# Changing a minibinder against a CHRD domain-containing protein

The target is a CHRD domain-containing protein from Alphaproteobacteria.

Target sequence: MGLKSFAVVSALSMFAATGSQAATANFNTALKGSNEVPPNTTTGTGEVKAVLDTSQRVLTYTITYSGLTSPVVAAHFHGPAAPGVNAPPIITITDLKSPITGTAKLTAHQEEELQAGKWYFNIHTAQNKGGEIRGQLPKE

Starting binder sequence: DDDDDDAALDAYNSVDDFVEAVATSLAMPDLRRDPRYRRRYRRGFERLRREGKLTPAQRRELERLLQ

Folding the sequences together gives this model.
Amino acid sequence: MGLKSFAVVSALSMFAATGSQAATANFNTALKGSNEVPPNTTTGTGEVKAVLDTSQRVLTYTITYSGLTSPVVAAHFHGPAAPGVNAPPIITITDLKSPITGTAKLTAHQEEELQAGKWYFNIHTAQNKGGEIRGQLPKE
Amino acid sequence: DDDDDDAALDAYNSVDDFVEAVATSLAMPDLRRDPRYRRRYRRGFERLRREGKLTPAQRRELERLLQ
């Protein structure tokens, strides 16, 4: 005759609650001179990895670059623009040494533009003051 | 018309970011030649001035850039 079970209960009512929607969105791209306006022939390259927390509207980014023709003098997120079009800067990077890391709190308008694929990132150098390498930021 | 004058300031989290956008855009020839950006920046400047949100240094810089 088997004896039983020993059911320990713990009703742990923990839960995660959550998320009725994705809380993050990713925006990853390569930076290349052929994407600049006007295009240039630099062999320098870079990469943007950016993650938007959509509940807080905070963008967290890591950007690397190498092989540029001259010292970096500025870097920005720009928008709104399609490929082939220049736009004003929106977020200014203050520490330009690669790897560039940081966060930015976005306004609702900024989030709308970024999620619509209307932002790009570029790096300006002494030889290429309008920008040396650029990448659009489509949502992945 | 298609200007969203109030939305121009919603594109920036701080007055310093606005001033940088004005300075950088007016240094880029294709943006400088587009009158829509200068018009938006002048309206944003007037709103910030009216609301008392500019330091004296920020006001002087915007006056210099947007003459």
């Amino acid at each position: 005759m088997g004896l039983k079970s020993f059911a320990v209960v713990s009703a742990l009512s923990m839960f995660a609650a959550t998320g009725s929607q994705a809380a993050t969105a990713n925006f990853n791209t390569a930076l290349k001179g052929s994407n600049e306006v006007p295009p240039n022939t630099t062999t320098g390259t870079g990469e943007v990895k950016a993650v938007l927390d959509t509940s807080q509207r905070v963008l967290t980014y890591t950007i690397t670059y190498s092989g540029l023709t001259s010292p970096v003098v500025a870097a920005h997120f720009h928008g709104p623009a399609a490929p082939g079009v220049n736009a004003p800067p929106i977020i200014t990077i203050t520490d330009l040494k690669s790897p560039i890391t940081g966060t930015a709190k976005l306004t609702a308008h900024q989030e709308e533009e970024l999620q619509a694929g209307k932002w790009y990132f570029n790096i300006h150098t002494a030889q290429n003051k309008g920008g040396e390498i650029r990448g659009q930021l489509p949502k992945e | 018309d298609d200007d969203d004058d109030d939305a121009a300031l919603d594109a920036y989290n701080s007055v310093d970011d606005f001033v940088e956008a004005v300075a950088t855009s007016l240094a880029m020839p294709d943006l400088r030649r587009d009158p829509r950006y200068r018009r938006r920046y002048r309206r944003g400047f007037e709103r910030l001035r009216r609301e008392g949100k500019l330091t004296p240094a920020q006001r002087r810089e915007l006056e210099r850039l947007l003459q």

All structures and binding effects here are computed, and only experiments could confirm them.

## Helix 1 and nearby parts of the binder

Q: What happens when the starting binder receives Glu20→Asp in helix 1 and Asp34→Asn in a loop?

A: The mutant is predicted to improve binding. Glu20 rests against the target's Thr92, whereas the shorter Asp20 hydrogen-bonds to both Thr92 and His76, two polar strand residues. Position 34 makes no lasting contact either way, so Asp20 is the likelier cause, though the changes are not separated. This mutant becomes the reference, the design on which further changes are made.

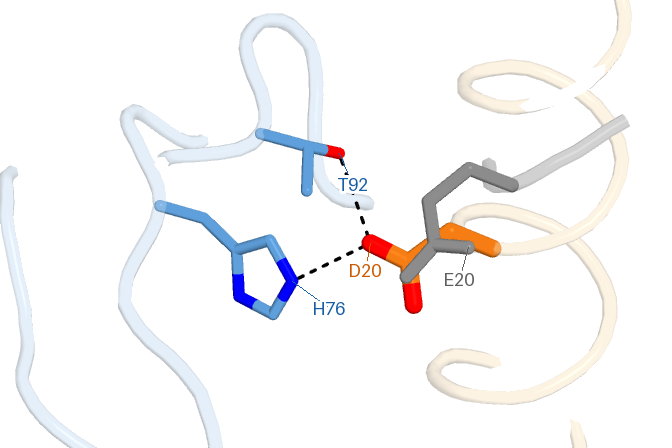
Glu20→Asp beside the target's His76 and Thr92, with the old side chain gray, the new one orange and target residues blue. The close-ups each come from a single predicted structure, whose polar contacts are dashed; some don't hold up in repeat predictions, and the text doesn't count them.

Q: How does the binder fare with Thr24→Ile, further along helix 1?

A: This change is predicted to impair binding. Thr24 lies against the target's Pro89, and isoleucine keeps that contact while also reaching His76. The added contact does not pay off, perhaps because a larger side chain without a hydroxyl is ill suited to the space beside the polar histidine. Thr24 stays.

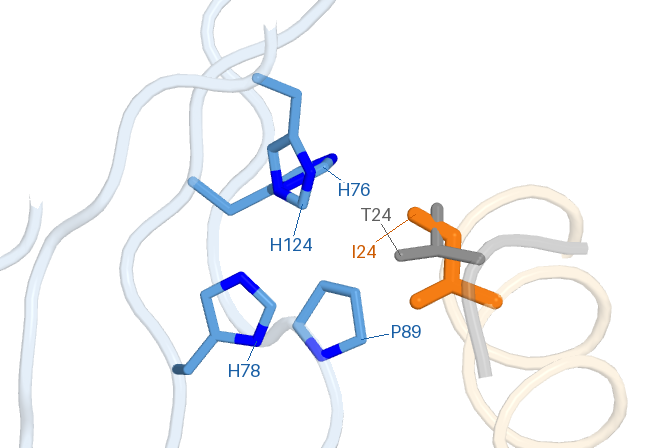
Thr24→Ile with the target's His76, His78, Pro89 and His124.

Q: What comes of Ala11→Gln, in the loop before helix 1, together with Asp20→Gln?

A: The pair is predicted to impair binding. Ala11 touches the target's Gln110 and bonds to it through its own backbone; Gln11 also hydrogen-bonds to Gln110 and leans on Ile90. Gln20, however, only brushes Ala74, His76 and Thr92 on the target. Losing the hydrogen bonds of Asp20 is a plausible cause, and neither change is kept.

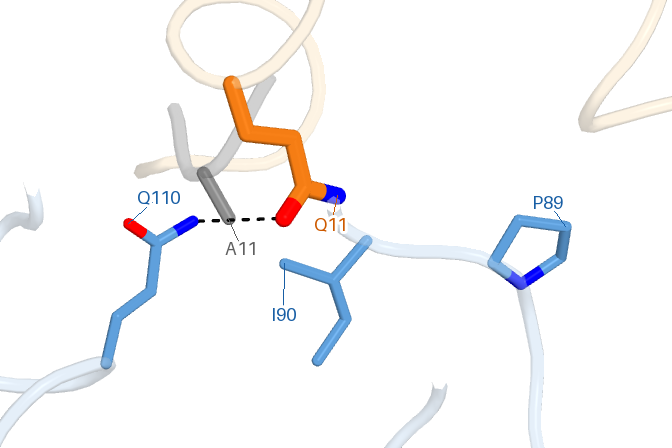
Ala11→Gln with the target's Pro89, Ile90 and Gln110.

Q: What is the effect of Arg36→Lys and Phe45→Tyr, both in helix 3?

A: Together they are predicted to improve binding. The first keeps a positive charge and the second adds a hydroxyl to an aromatic ring. Neither position holds a contact with the target before or after, so the interface offers no explanation. Both changes enter the reference.

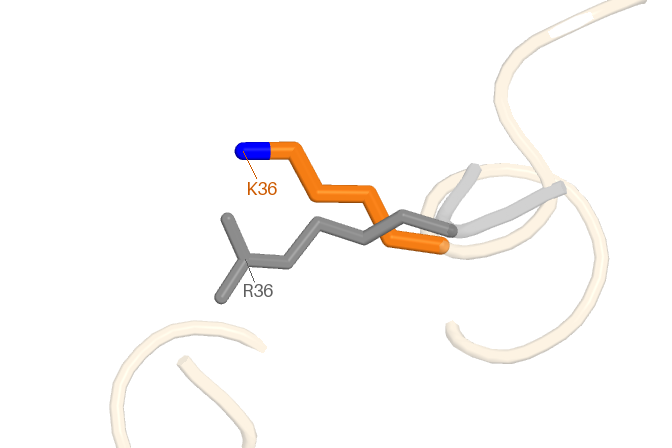
Arg36→Lys, with no target residue near enough to be drawn.

Q: How does the binder respond to Ser25→Asp in helix 1 with Arg40→Lys in helix 3?

A: This mutant is predicted to impair binding severely, and the complex can no longer be modelled with confidence. In the reference, Ser25 grazes the target's Pro88 and Pro89, while Arg40 has no stable contact. A charge beside those nonpolar rings could be costly, but there is no reliable structure to check this against. The reference is unchanged.

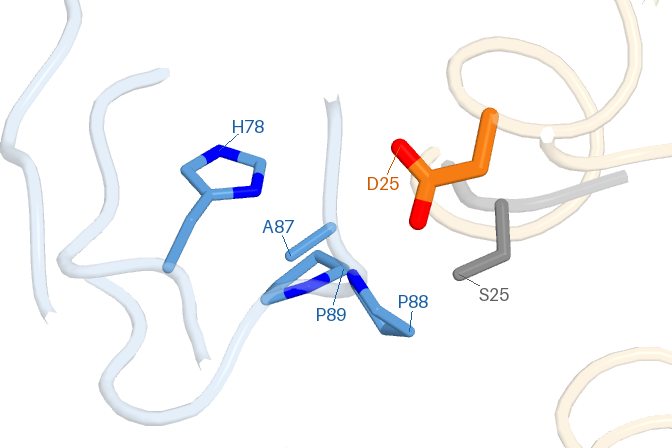
Ser25→Asp with the target's His78, Ala87, Pro88 and Pro89.

## The loop before helix 1 and other binder sites

Q: What does Asn13→Gln do in this loop?

A: It is predicted to improve binding. In the reference, Asn13 only skims the target's Ile91, Ala104 and Lys105. Longer by one methylene, Gln13 settles against Ala104 and hydrogen-bonds to the backbone of Lys105, which suggests that the amide needs the extra reach. The binder's Asp17 also gains contact with the target's Thr92 and a bond to its backbone, although Ala11 stops packing against Gln110. Gln13 is carried forward.

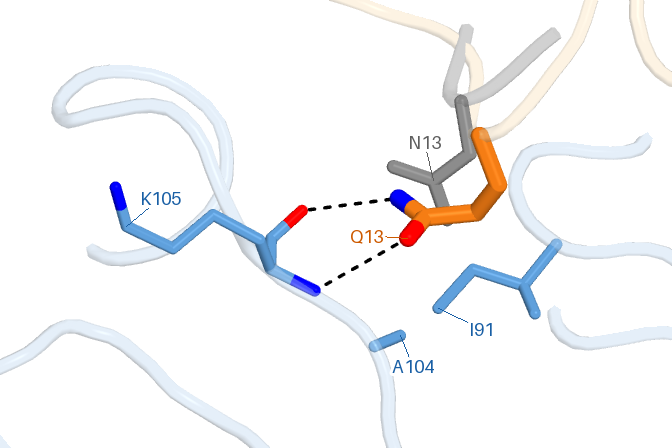
Asn13→Gln with the target's Ile91, Ala104 and Lys105.

Q: What follows from Gln13→Met combined with Tyr37→Ala in helix 3?

A: The combination is predicted to impair binding sharply. Methionine has no amide and keeps neither of Gln13's contacts, while alanine lacks the ring that Tyr37 lays on the target's Pro88. The binder shifts, bringing its Tyr41 onto Pro88 and breaking the bonds from Ala11 to Gln110 and from Asp17 to Thr92. Either change could be responsible, and both are dropped.

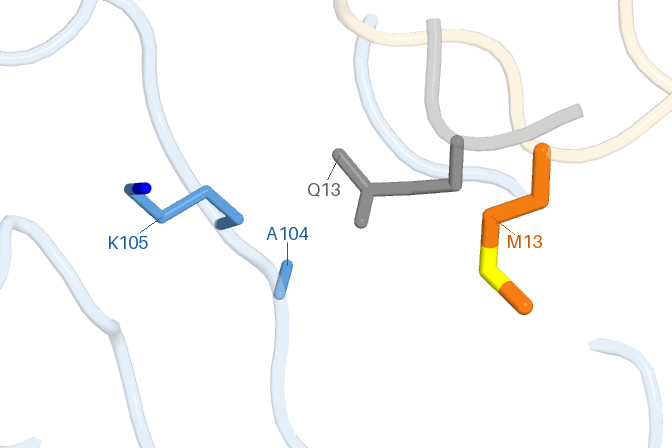
Gln13→Met with the target's Ala104 and Lys105.

Q: And Gln13→Pro, paired with Arg59→Ile in helix 4?

A: This mutant, too, is predicted to impair binding greatly. Proline cannot donate a hydrogen bond and restricts the loop's shape. The contacts with the target's Ala104 and Lys105 vanish, as does the bond from the binder's Asp17 to Thr92. Position 59 does not engage the target in either form, so suspicion falls mainly on Pro13. The reference stands.

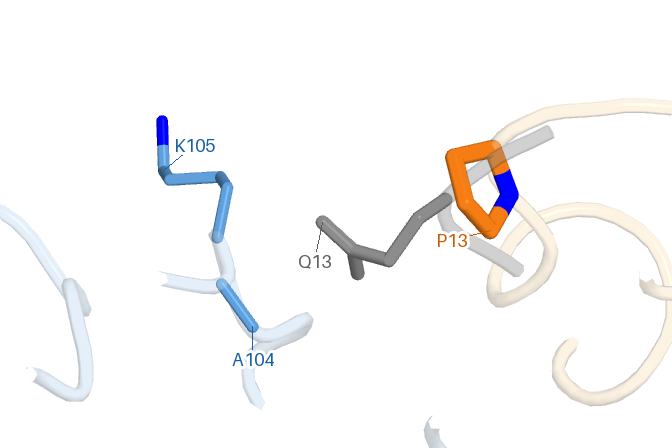
Gln13→Pro with the target's Ala104 and Lys105.

Q: What results from Asp5→Glu near the N-terminus and Ala21→Trp in helix 1?

A: These changes are predicted to impair binding. Position 5 has no lasting contact with either side chain. Trp21 keeps alanine's contact with the target's Pro89, extends to Ile90 and hydrogen-bonds to Thr92. Meanwhile, the binder's Ala11 loses its bond to Gln110, and Gln13 lets go of Ala104 and Lys105. The bulky ring may gain its contacts at the loop's expense, and the mutant is set aside.

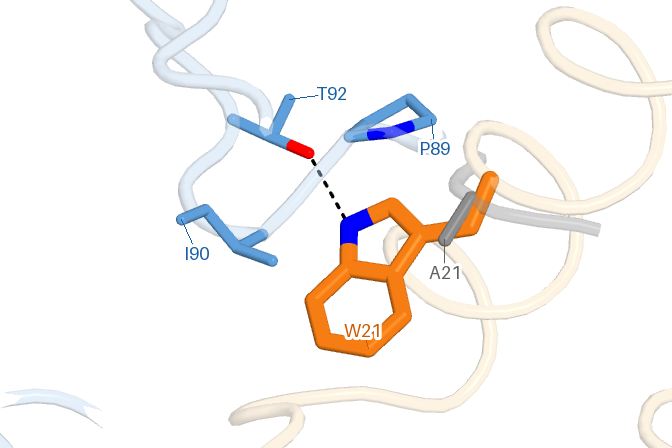
Ala21→Trp with the target's Pro89, Ile90 and Thr92.

Q: What about Asp5→Thr and Ala11→Asn, both ahead of helix 1?

A: Predicted binding is essentially unchanged. Thr5, like Asp5, has no firm contact, and Asn11 makes the same bond to the target's Gln110 as Ala11. That bond uses the binder's backbone, which may be why a different side chain is tolerated. The reference keeps Asp5 and Ala11.

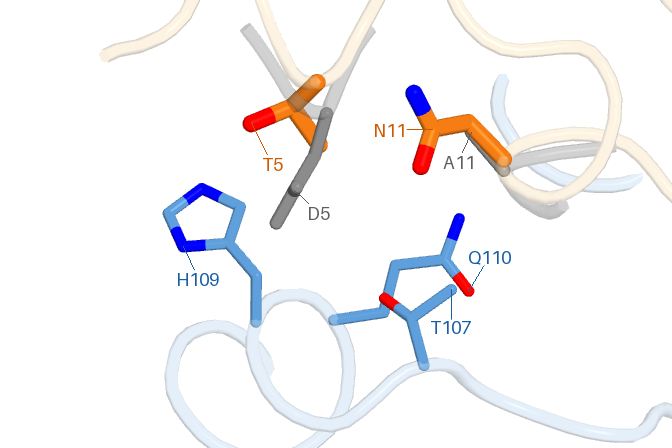
Ala11→Asn and Asp5→Thr with the target's Thr107, His109 and Gln110.

## Helices 1 and 2 and the flanking loops

Q: How do Asp5→Glu and, in helix 2, Asp30→Glu affect the binder?

A: They are predicted to leave binding about the same. Asp30 hydrogen-bonds to Asn86 in a target loop, whereas the longer Glu30 simply rests against it. Position 5 again forms no stable contact. The bond to Asn86 thus appears dispensable, but with nothing gained, neither change is adopted.

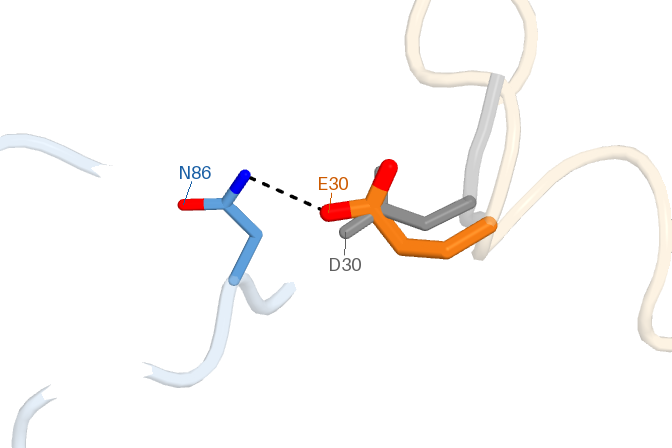
Asp30→Glu with the target's Asn86.

Q: What happens with Gln13→Ala alongside Leu31→Ile in helix 2?

A: The mutant is predicted to impair binding by a wide margin. Ile31 preserves leucine's contacts with the target's Ala87 and Pro88 and adds Asn86. Ala13 loses the hold on Ala104 and Lys105, and the binder's Asp17 again loses its bond to Thr92. The resemblance to the methionine and proline mutants points to the missing glutamine, although each carries a second change. The reference remains as it is.

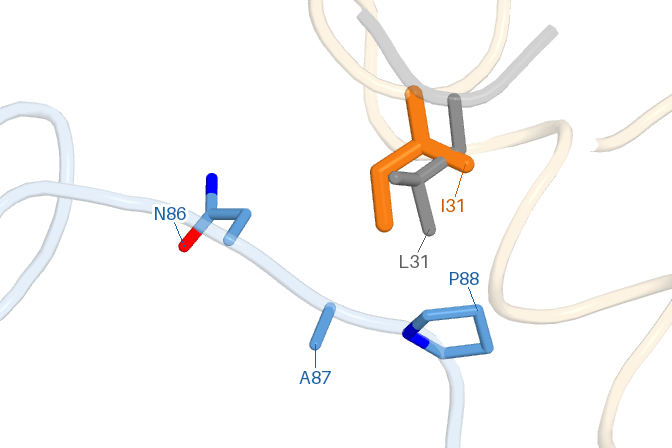
Leu31→Ile with the target's Asn86, Ala87 and Pro88.

Q: What do Asp17→Phe and Asp20→Tyr do in helix 1?

A: They are predicted to impair binding heavily. Both aspartates hydrogen-bond to the target's Thr92, but neither aromatic replacement does. Phe17 finds no lasting partner, and Tyr20 touches and bonds to His76 alone. The binder moves, its Tyr41 meets Pro88, and Ala11 and Gln13 lose their contacts. Large rings seem a poor substitute for short polar groups here, so the aspartates stay.

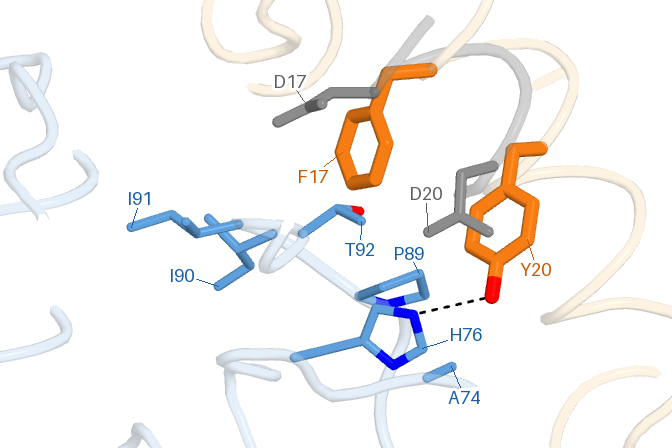
Asp20→Tyr and Asp17→Phe with the target's Ala74, His76, Pro89, Ile90, Ile91 and Thr92.

Q: What is the result of Ser25→Ala in helix 1 with Leu31→Glu in helix 2?

A: The pair is predicted to impair binding severely, leaving no trustworthy model of the complex. In the reference, Leu31 covers the target's Ala87 and Pro88, a nonpolar patch that would offer a carboxylate little. Yet Ser25, which lightly touches Pro88 and Pro89, is replaced in both mutants that cannot be placed reliably, so its loss may matter too. Neither change is retained.

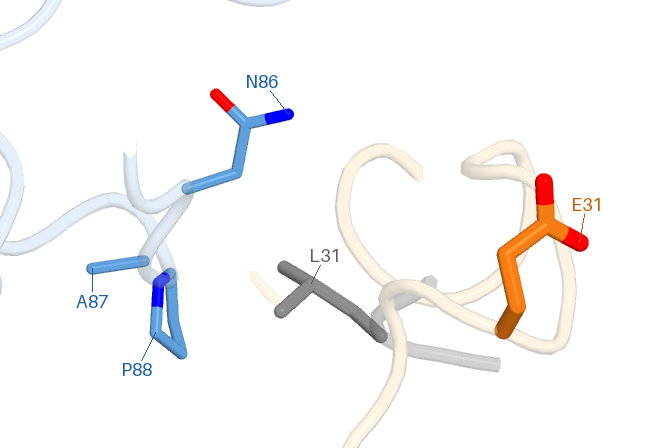
Leu31→Glu, overlaid on the reference pose, with the target's Asn86, Ala87 and Pro88.

Q: How does Asp17→Asn fare by itself?

A: It is predicted to make little difference to binding. Asn17 keeps aspartate's packing against the target's Thr92 and the bond to its backbone, and adds bonds to the Thr92 side chain and the Ile90 backbone. The charge seems unnecessary, and extra hydrogen bonds bring no evident benefit, possibly because they only replace bonds to water. Asp17 remains in the reference.

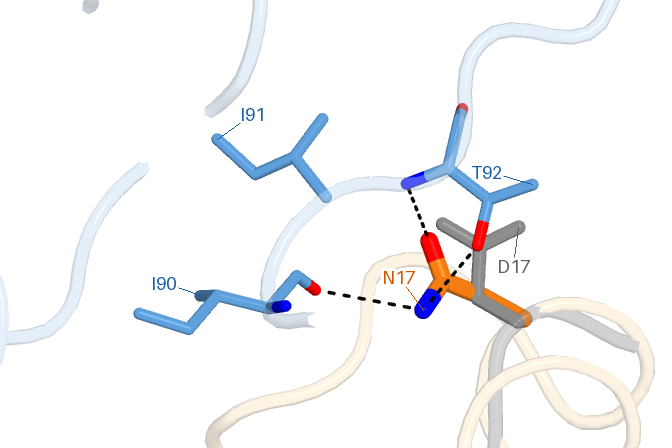
Asp17→Asn with the target's Ile90, Ile91 and Thr92.

Q: And Asp20→Gln by itself?

A: This single change is predicted to impair binding strongly. Gln20 still bonds to the target's His76 and touches Thr92, but the hydrogen bond to Thr92 is gone. The binder's Asp17 loses its hold on Thr92 as well. Since glutamate also fails to bridge His76 and Thr92 despite its charge, aspartate's short length probably matters. Asp20 is kept.

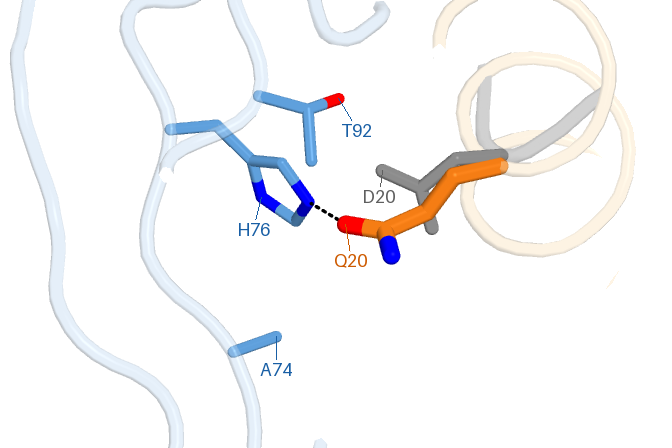
Asp20→Gln with the target's Ala74, His76 and Thr92.

## The N-terminal loop and helices 1 and 3

Q: What comes of Asp5→Asn together with Tyr41→Gly in helix 3?

A: Binding is predicted to stay much as it is. Position 5 remains without a regular partner, and glycine removes only the faint contact between Tyr41 and the target's Pro88. That ring appears to contribute little in the reference pose. The changes are not carried forward.

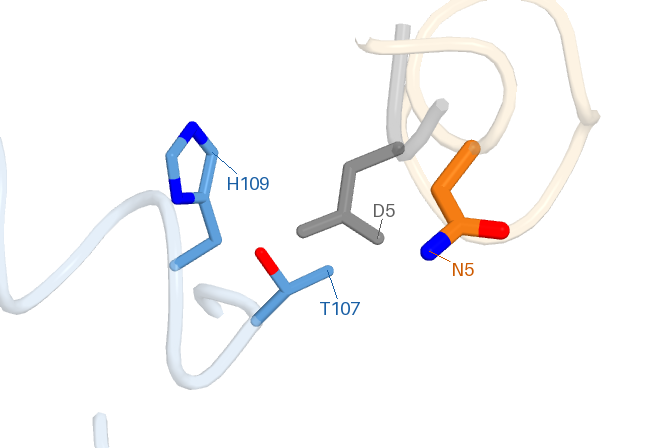
Asp5→Asn with the target's Thr107 and His109.

Q: What is the effect of Ala11→Asn when it comes with Ala21→Leu?

A: This mutant is predicted to impair binding. Asn11 touches the target's Thr107 and bonds to Gln110 through its side chain in place of its backbone. Leu21 rests on Pro89, as alanine does. Elsewhere, the binder's Gln13 loses Ala104 and Lys105, and Asp17 loses its bond to Thr92. Asn11 is tolerated alongside Thr5, so bulk at position 21 is the likelier cause, echoing the tryptophan mutant. The reference is retained.

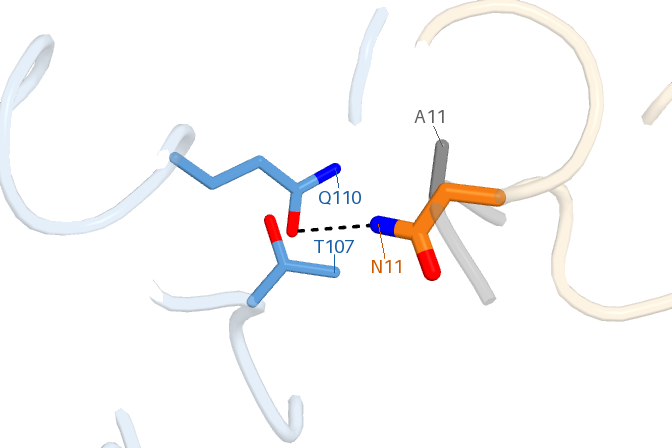
Ala11→Asn with the target's Thr107 and Gln110.

## What this target wants from a binder

The best design overall carries Asn13→Gln, Glu20→Asp, Asp34→Asn, Arg36→Lys and Phe45→Tyr. It is predicted to bind far better than the starting binder, with a confidently modelled interface.

Final binder sequence: DDDDDDAALDAYQSVDDFVDAVATSLAMPDLRRNPKYRRRYRRGYERLRREGKLTPAQRRELERLLQ

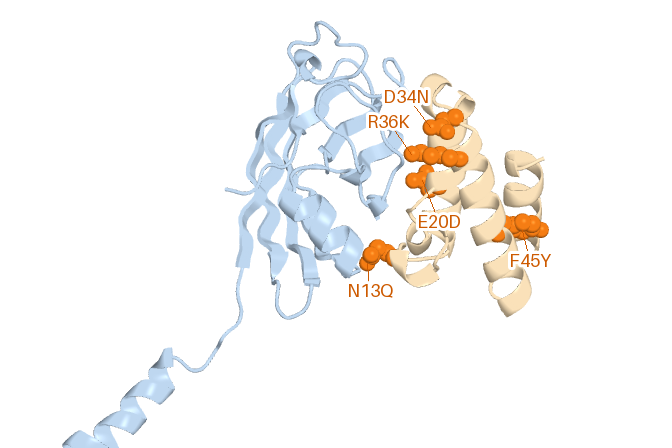
The final complex, with the target pale blue, the binder pale orange and side chains that differ from the start as orange spheres.

Along the target's strands, the predictions favor polar side chains of the right length. Binder position 13 does best with glutamine, which reaches Ala104 and the Lys105 backbone. Position 20 does best with aspartate, bridging His76 and Thr92, and position 17 accepts aspartate or asparagine against Thr92.

Over the target's Asn86–Pro89 loop, the favored design has small residues in helix 1 (Ala21, Thr24 and Ser25), followed by nonpolar or aromatic packing from Met28, Leu31 and Tyr37, though most of these are not tested singly. There is some freedom at binder positions 5, 11, 30 and 41.

The predictions argue against replacing Gln13, lengthening residue 20, adding bulk at 21 or 24, and putting aromatic rings at both 17 and 20. More tentatively, they argue against acidic side chains at 25 or 31. New contacts are no guarantee of better predicted binding, especially when they come at the cost of those made by Gln13, Asp17 and Asp20.